# Mutating a nanobody against YbeY

An aspartate sits on a strand of the endoribonuclease YbeY, a negative charge in the company of phenylalanines and a leucine. This patch is part of the site where we compare variants of a nanobody.

Target sequence: MTMQLDLQVVVSDPELPAAKDIEQWTRAALSIAEHPGGELTLRVVSEEEMSSFNLRFCGHHGSTNVLSFPVDDPPGITTGILGDILVCPAVLRREVAGSETPLAAHWAHMVVHGVLHLCGYDHQSECDAGVMEGLESDVLQGFGFTNPYRVS

Starting nanobody: EVQLVESGGGVVQPGRSLRLSCAASGFEIFRRYMHWVRQAPGKGLEWIGNIDMFGTENYNPSLKSLVTISRDDSTNTLYLQMNSLRAEDTAIYYCARGLGQNARDNIKGLDYWGKGTLVTVSS

Here is the predicted structure of the unmutated complex.
């Protein structure tokens, strides 16, 4: 498996994971998806930038935690290009505020989630969601994180 | 239907500047990586650079000081500004839509191409 991760950090945030951790989570997600790897971009954005993209690309107002933009290869061609992921750390921090979930665990989950989307998984049907959530949980477990989908 | 139409080519004297335009239809250019590629007579394709969906410009290091790529989302138009033109800049210049950043080493990532516009730098 080859991986070219273009990590673009365009915000100041004191609690960002190290680039090395993001790379490890990305590699693990590609590995469990049995994906051959390739080129992808992960961009760490402000709420303002995320809100702009959410509106322009998805037609939704406001910010969100992660957006993924998978790439469809032309017919009969393998380009080695997976797509792009946007992550908004301010949203991630708010989502774990007042919970027992560590911010690092939530970051890892969002990175893995975004990468699995680039690999063709989705959450739209209950059956597809179960497969994707299982892969996410397995990767996170390998890093010592708890299953984010457990019901208490 | 996706279409890319380059314009602004022609004969220009060395040392002059030239701006090429690429009018896109059938998609919104802000949703894609937009690239410029050129082909000099008797040579292979040379990637010039792109502007990505985030608005970031990326350039072939050998051309970085000579060119500027920009886009106007409201007119759905990509631009290539070339300065201090030299005889070796004579080429057909293509606008291309891309799936990712790295078309320099992965030309297969360019899924739609314009017909090109000829620039001839001649004294």
């Amino acid at each position: 498996m080859t991986m070219q991760l273009d990590l673009q950090v365009v915000v100041s945030d004191p609690e960002l994971p190290a680039a090395k951790d993001i790379e490890q989570w990305t590699r693990a997600a590609l590995s469990i998806a049995e994906h051959p790897g390739g080129e992808l971009t992960l961009r760490v954005v402000s709420e303002e930038e995320m809100s702009s993209f959410n509106l322009r690309f998805c037609g939704h107002h406001g910010s969100t935690n992660v957006l993924s933009f998978p790439v469809d290869d032309p017919p009969g061609i393998t380009t080695g290009i997976l797509g792009d992921i946007l992550v908004c750390p301010a949203v991630l921090r708010r989502e774990v505020a007042g919970s027992e979930t560590p911010l690092a665990a939530h970051w890892a989950h969002m990175v893995v989630h975004g990468v699995l989307h680039l690999c063709g998984y989705d959450h739209q049907s209950e059956c597809d969601a179960g497969v994707m959530e299982g892969l996410e949980s397995d990767v996170l477990q390998g890093f010592g994180f708890t299953n984010p989908y457990r019901v208490s | 239907e996706v279409q890319l139409v380059e314009s602004g080519g022609g004969v220009v004297q060395p040392g002059r500047s030239l701006r090429l335009s690429c009018a896109a239809s059938g998609f919104e250019i802000f949703r894609r990586y937009m690239h410029w590629v050129r082909q000099a007579p008797g040579k292979g394709l040379e990637w010039i650079g792109n502007i990505d969906m985030f608005g970031t410009e990326n350039y072939n290091p050998s051309l970085k000081s000579l060119v500027t790529i920009s886009r106007d989302d409201s007119t759905n138009t990509l631009y290539l500004q070339m300065n201090s033109l030299r005889a070796e800049d004579t080429a057909i210049y293509y606008c291309a839509r891309g799936l990712g950043q790295n078309a320099r080493d992965n030309i297969k990532g360019l899924d739609y191409w314009g017909k090109g516009t000829l620039v001839t730098v001649s004294s």

Numbering is sequential along each chain, making that aspartate target D84. All structures and binding effects here are model predictions, and experiments might show something different.

The binder's CDR1 lies against helical target residues R56 and F57 and reaches D84. CDR2 spans helix and strands, while CDR3 meets target E39 and the loop from V71 to I81. Each step mutates the parent, meaning the best design so far.

## Step 1: Y33K+L99M

In CDR1, Y33 lies against target D84 and hydrogen-bonds to it. In CDR3, L99 contacts target V71, P74, T79 and I81. Predicted binding deteriorates sharply versus the parent, which is retained.

The variant has no reliable pose. Lysine could in principle pair with aspartate, but losing the ring or the leucine's branched shape may matter more; the two effects cannot be separated.

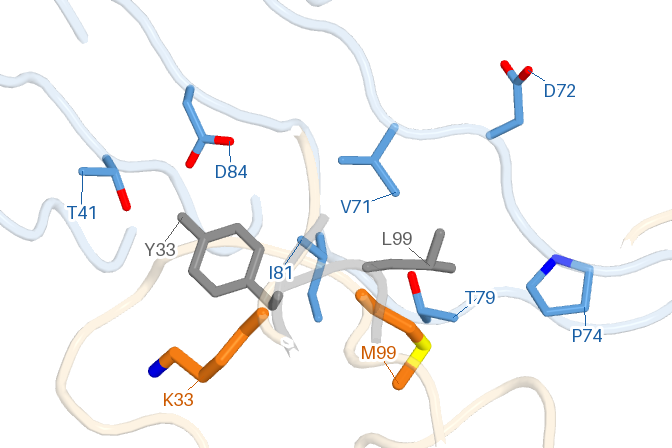
Y33K and L99M, with old side chains gray, new ones orange, and target residues, including P74, I81 and D84, blue. Each close-up shows one of several predicted models, with close polar atoms joined by dashes; a bond that most other predictions lack is treated as absent in the text.

## Step 2: F54V+G109Q

F54 in CDR2 rests on target R43, F53 and L86, while G109 in CDR3 grazes target T79 and I81. The prediction is a much worse binder, and both mutations are dropped.

The new contacts are uncertain. Valine may be too short to cover the patch, glutamine may crowd the loop, or both.

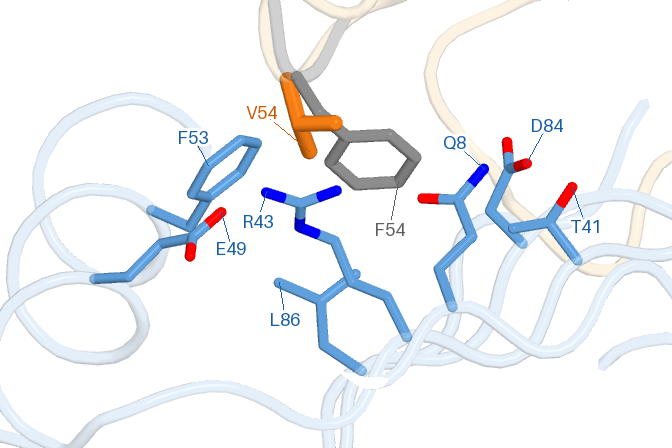
F54V laid onto the parent's pose, with target residues including R43, F53 and L86.

## Step 3: K108Y

K108 in CDR3 lies against target I77. Carrying K108Y, the nanobody is expected to bind more weakly than the parent, so lysine stays.

No dependable placement emerges. A flexible lysine chain may follow the target loop in a way that a rigid ring cannot.

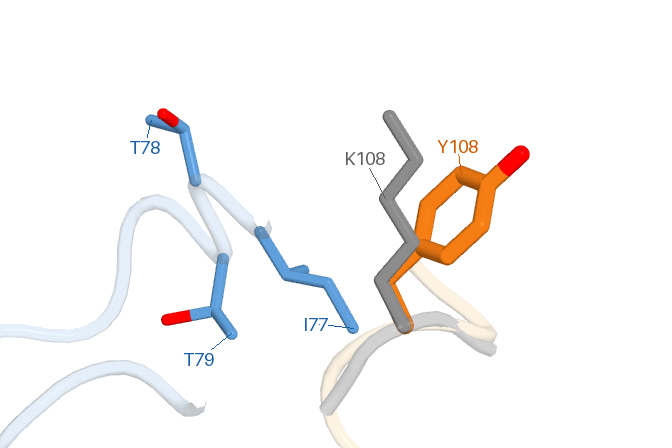
K108Y with target I77, T78 and T79.

## Step 4: R31Y

R31 in CDR1 hydrogen-bonds to the backbone of target R56 and F57 and leans on F57. R31Y is predicted to be unfavorable for binding and is set aside.

Where the tyrosine sits is unclear. Arginine can donate hydrogen bonds to neighboring carbonyls at once, which tyrosine probably cannot reproduce.

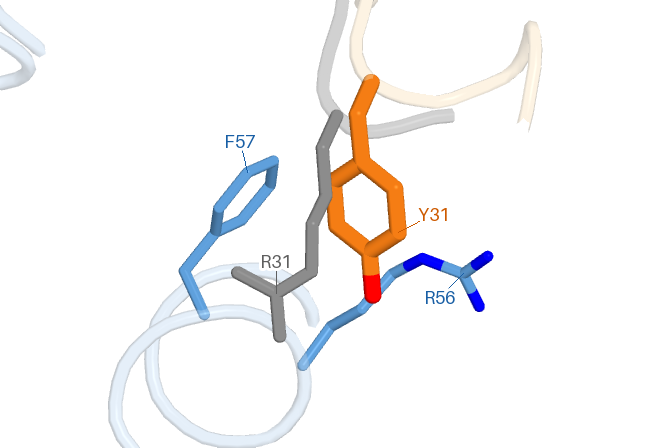
R31Y with target R56 and F57.

## Step 5: D111M

D111 in CDR3 only brushes target P74. Computed binding deteriorates greatly versus the parent, so aspartate remains.

The variant cannot be placed with confidence, and so light a contact does not explain the loss. The aspartate may help shape CDR3 itself.

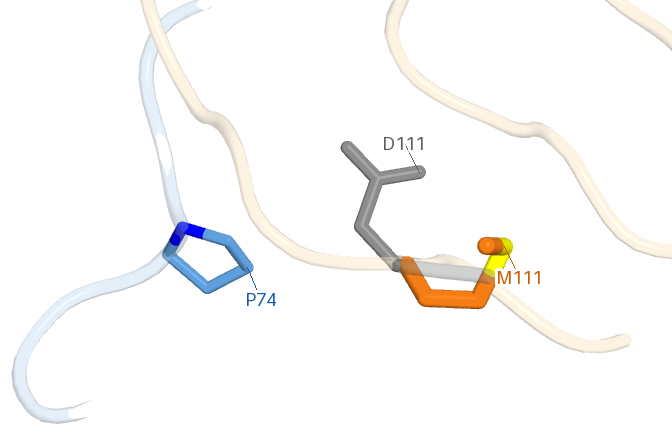
D111M laid onto the parent's pose, with target P74.

## Step 6: F30Y+N102R

F30 in CDR1 rests against target R56 and F57, and the backbone of N102 in CDR3 hydrogen-bonds to target E39. The prediction is essentially no change in binding, and the parent is kept.

Y30 makes the same contacts as phenylalanine. R102 keeps the backbone bond, lies against target Q4 and E39, and hydrogen-bonds to Q4. Binder R71 also ceases to sit near the like-charged target R56. Both positions seem tolerant, perhaps because their original interactions survive.

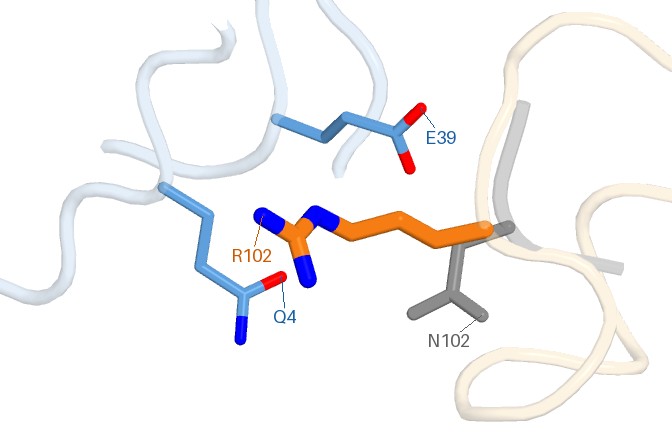
N102R with target Q4 and E39.

## Step 7: Y33L

Binder Y33, which touches and hydrogen-bonds to target D84, now changes alone. Carrying Y33L, the nanobody is predicted to be a weaker binder than the parent, so tyrosine stays.

The pose is unresolved. Leucine, like the lysine of step 1, lacks a hydroxyl held on a rigid ring, which may be what suits target D84 from this position.

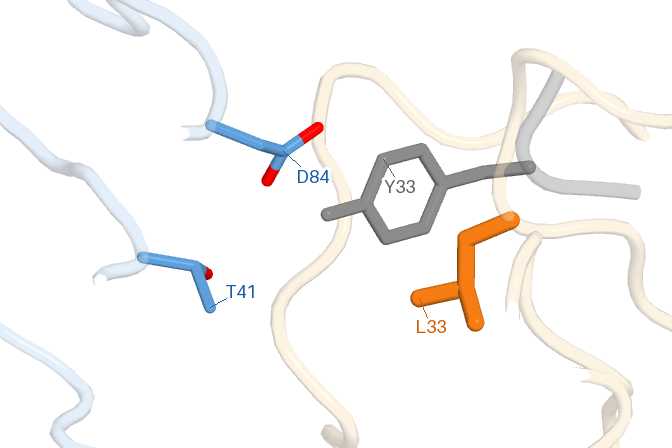
Y33L with target T41 and D84.

## Step 8: Q101S

Q101 in CDR3 hydrogen-bonds through its backbone to target E39. Q101S is modelled as strongly unfavorable for binding and is discarded.

There is no trustworthy pose, and since serine offers the same backbone, the contacts leave the result unexplained. Glutamine may support the loop's conformation.

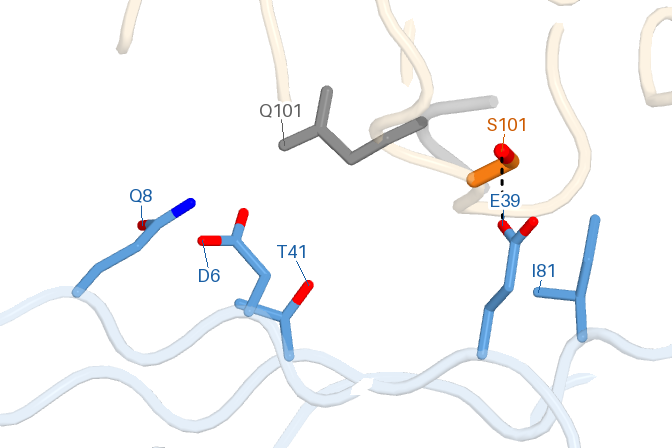
Q101S with target residues including E39, T41 and I81.

## Step 9: M53K

M53 in CDR2 contacts target F57, F69 and D84. Predicted binding improves over the parent, and M53K is carried forward.

K53 gives up target F69, stays against F57 and forms a salt bridge with D84. Lysine probably suits this mixed patch because its hydrocarbon stem can lie along a ring while its charged tip meets the carboxylate.

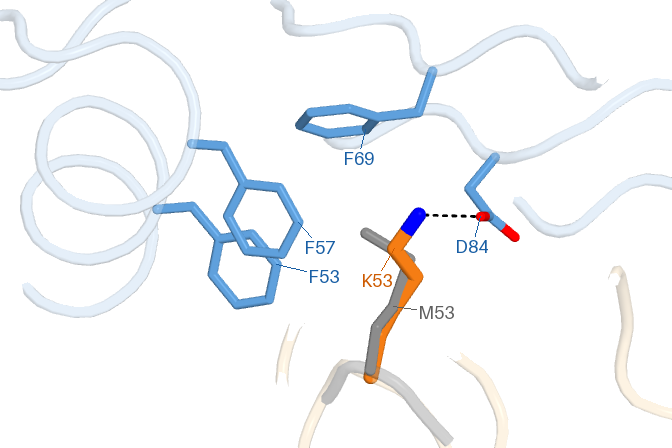
M53K with target F53, F57, F69 and D84.

## Step 10: F54W

In this parent, binder F54 touches target R43, F53, D84 and L86. The prediction for F54W is a much better binder, which becomes the parent.

W54 keeps those contacts and extends to target F57 and F69. Binder R31 also regains its hydrogen bond to the backbone of target F57. The larger indole likely covers the aromatic patch more completely.

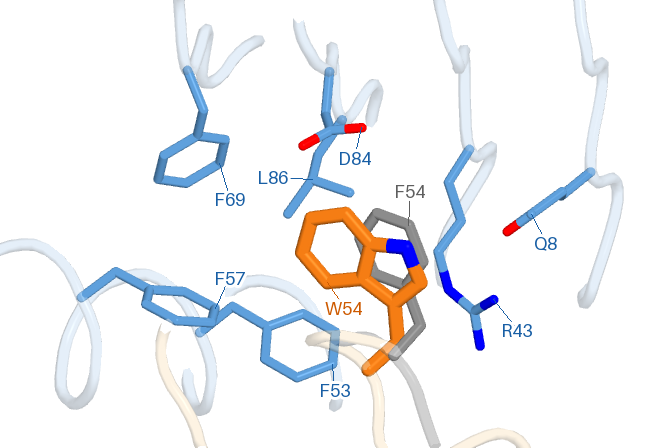
F54W with target residues including R43, F53, F57 and F69.

## Step 11: W54M

Binder W54 spans target R43, F53, F57, F69, D84 and L86. Carrying W54M, the nanobody is expected to bind far more weakly than the parent, so tryptophan stays.

Methionine's contacts cannot be assigned. Taken with phenylalanine and, less directly, valine, it suggests that this position needs a broad, flat surface as well as hydrophobicity.

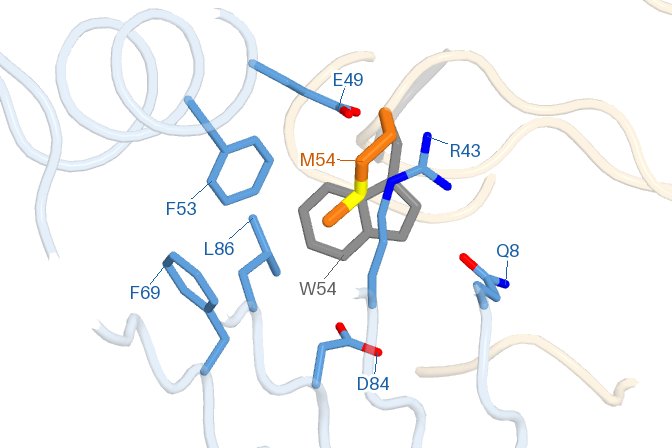
W54M with target residues including R43, F53, F69 and L86.

## Step 12: G109D

G109 in CDR3 makes glancing contact with target T79 and I81. G109D is predicted to be highly unfavorable for binding, and glycine is retained.

No clear binding geometry emerges. There may be little room for a side chain, or CDR3 may need glycine's backbone freedom. Either reading also fits the glutamine of step 2.

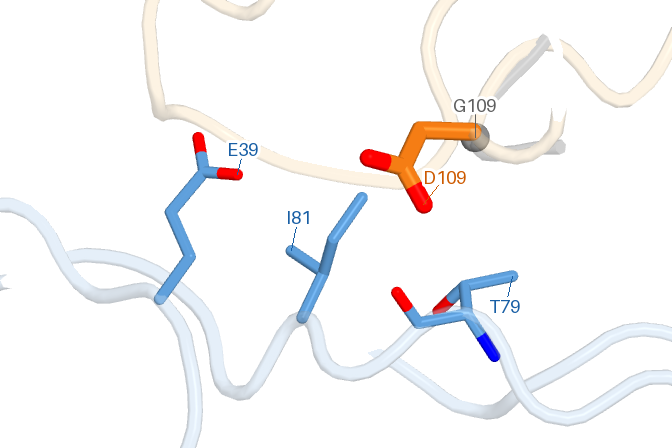
G109D laid onto the parent's pose, with target E39, T79 and I81.

## Step 13: N106D

N106 in CDR3 hydrogen-bonds to the backbone of target T79. Modelled binding deteriorates steeply versus the parent, so asparagine remains.

The pose is uncertain, but the chemistry is suggestive. Aspartate has nearly the same shape yet lacks the amide's hydrogen-bond donor, and its charge may be unwelcome near target E39.

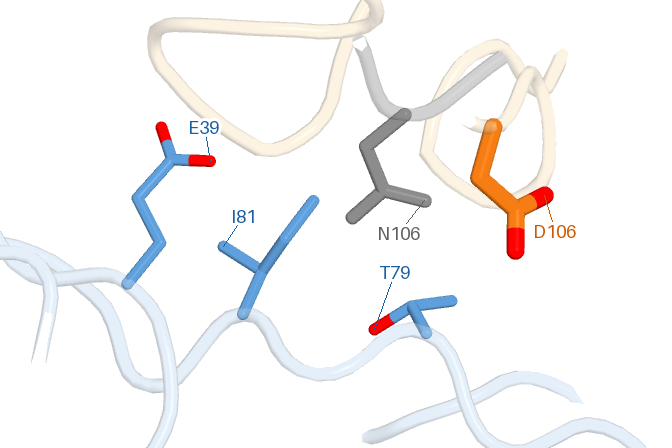
N106D with target E39, T79 and I81.

## Step 14: K108T

Binder K108 touches target I77 and, in this parent, hydrogen-bonds to the backbone of target T78. The prediction is a far worse binder, and the mutation is dropped.

The new arrangement is not reliably defined. Threonine, like tyrosine earlier, lacks a long flexible chain with a charged tip, which may be needed along this loop.

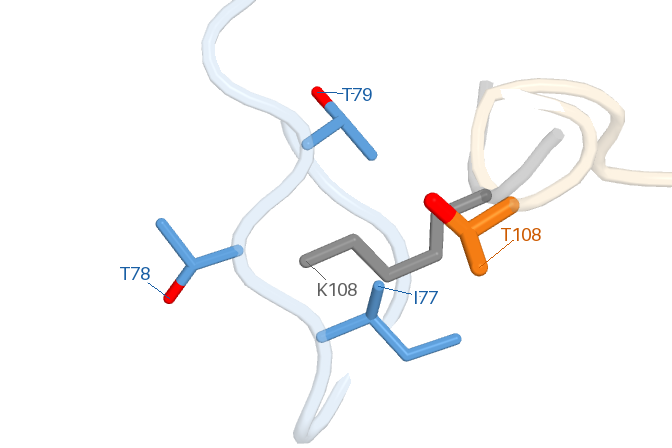
K108T laid onto the parent's pose, with target I77, T78 and T79.

## Step 15: R31F

Binder R31 rests on target F57 and hydrogen-bonds to the target backbone at R56 and F57. Carrying R31F, the nanobody is predicted to be a much weaker binder than the parent, so arginine stays.

F31 touches both residues but hydrogen-bonds to neither. Binder D73 loses its salt bridge to target R56, and binder R71 no longer sits near that arginine. New hydrogen bonds join binder D52 to target Q8 and binder T56 to target R43, apparently without compensating. As with tyrosine, a ring seems a poor substitute for arginine's donors.

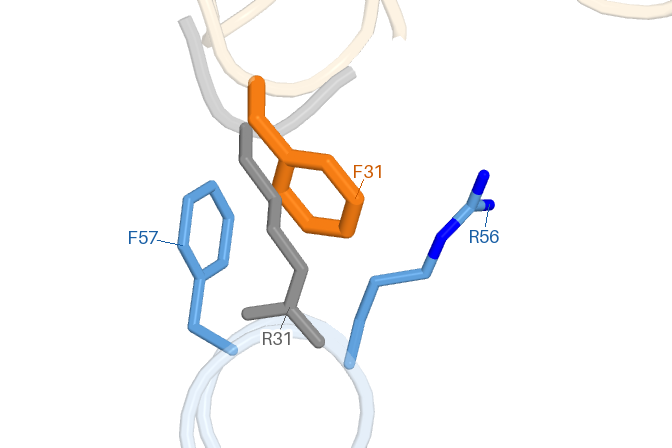
R31F with target R56 and F57.

## Step 16: K53W

Binder K53 lies along target F57 and pairs with target D84. K53W is computed to be very unfavorable for binding, and lysine is kept.

W53 contacts target F53, F57, F69, D84 and L86, with a hydrogen bond to D84 replacing the salt bridge. Its neighbor W54 loses target F57 and F69 and picks up Q8 and T41. The tryptophans probably compete for one patch, at the added cost of the charge pair.

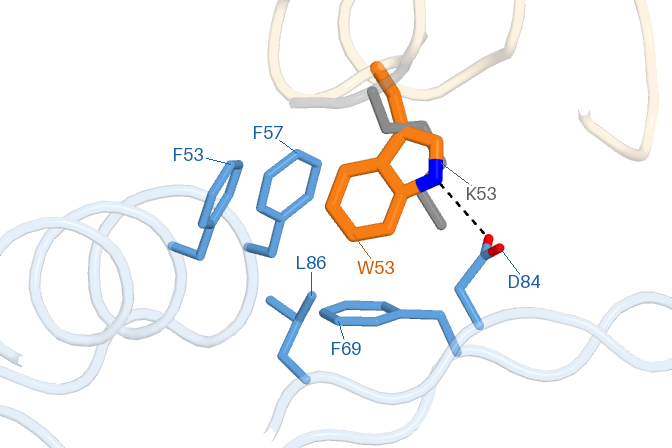
K53W with target F53, F57, F69, D84 and L86.

## Step 17: T56A+G100A

T56 in CDR2 just reaches target R43, and G100 in CDR3 skims target E39 and I81. Predicted binding deteriorates severely versus the parent, and neither mutation is kept.

With no credible pose, these faint contacts explain little. Alanine might restrict the CDR3 backbone, but the lost threonine could also be responsible.

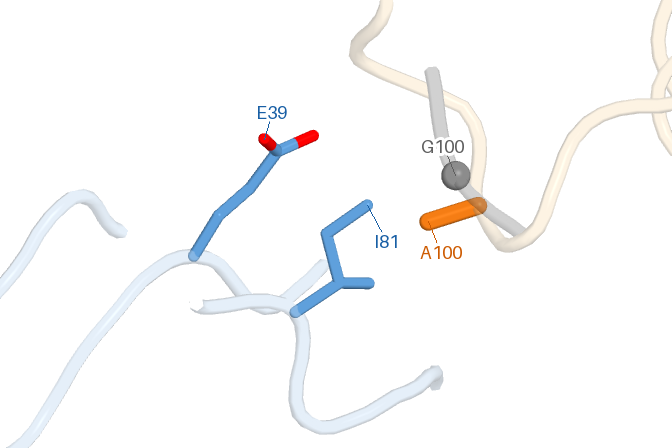
G100A laid onto the parent's pose, with target E39 and I81.

## Step 18: R32Y+T56D

R32 in CDR1 has no consistent target contact, while binder T56 lightly touches target R43. The prediction is a better binder, and both mutations are carried forward.

D56 forms a salt bridge with target R43, and Y32 still has no steady partner. Binder R31 loses its bond to the backbone of target R56, and binder L99 loses contact with target I81. The new charge pair is a plausible source of the gain, though neither mutation is tested alone.

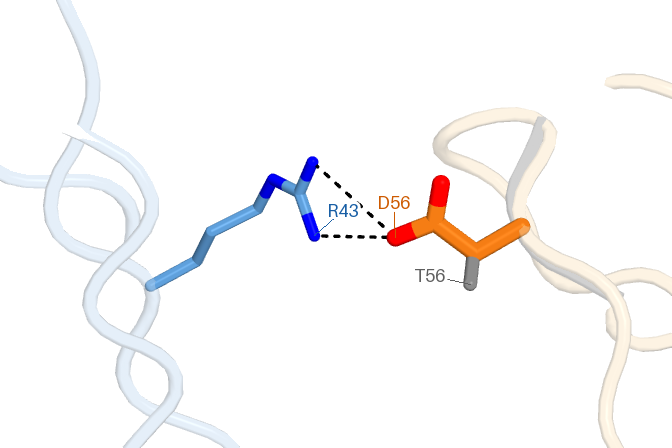
T56D with target R43.

## The resulting design: R32Y+M53K+F54W+T56D

The best design overall is: EVQLVESGGGVVQPGRSLRLSCAASGFEIFRYYMHWVRQAPGKGLEWIGNIDKWGDENYNPSLKSLVTISRDDSTNTLYLQMNSLRAEDTAIYYCARGLGQNARDNIKGLDYWGKGTLVTVSS

It is predicted to bind far better than the start, and its interface is modelled with confidence.

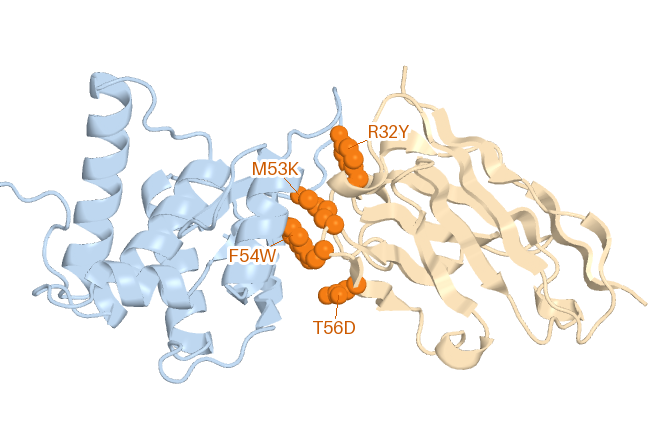
The whole complex, with the target pale blue, the binder pale orange, and the side chains from R32Y+M53K+F54W+T56D as orange spheres.

## What this target wants from a binder

The predictions favor a CDR2 that matches both the rings and the charges of the site. Binder position 54 does best with tryptophan across target F53, F57, F69 and L86, and binder position 53 with lysine reaching target D84. Aspartate at binder position 56, facing target R43, is favored at least in combination with R32Y.

In CDR1, they favor hydrogen-bond donors: R31 for the target backbone at F57, and Y33 for target D84. In CDR3, they favor keeping N106 and K108 against the target loop, along with Q101, G109 and D111, whose importance the contacts do not explain. Binder positions 30 and 102 tolerate the one pair of mutations tried.

The predictions argue against a smaller side chain at binder position 54, a second tryptophan at 53, aromatic rings at 31, and acids at 106 or 109. They also counsel care with lightly contacting CDR3 residues, which may hold the loop in its binding shape.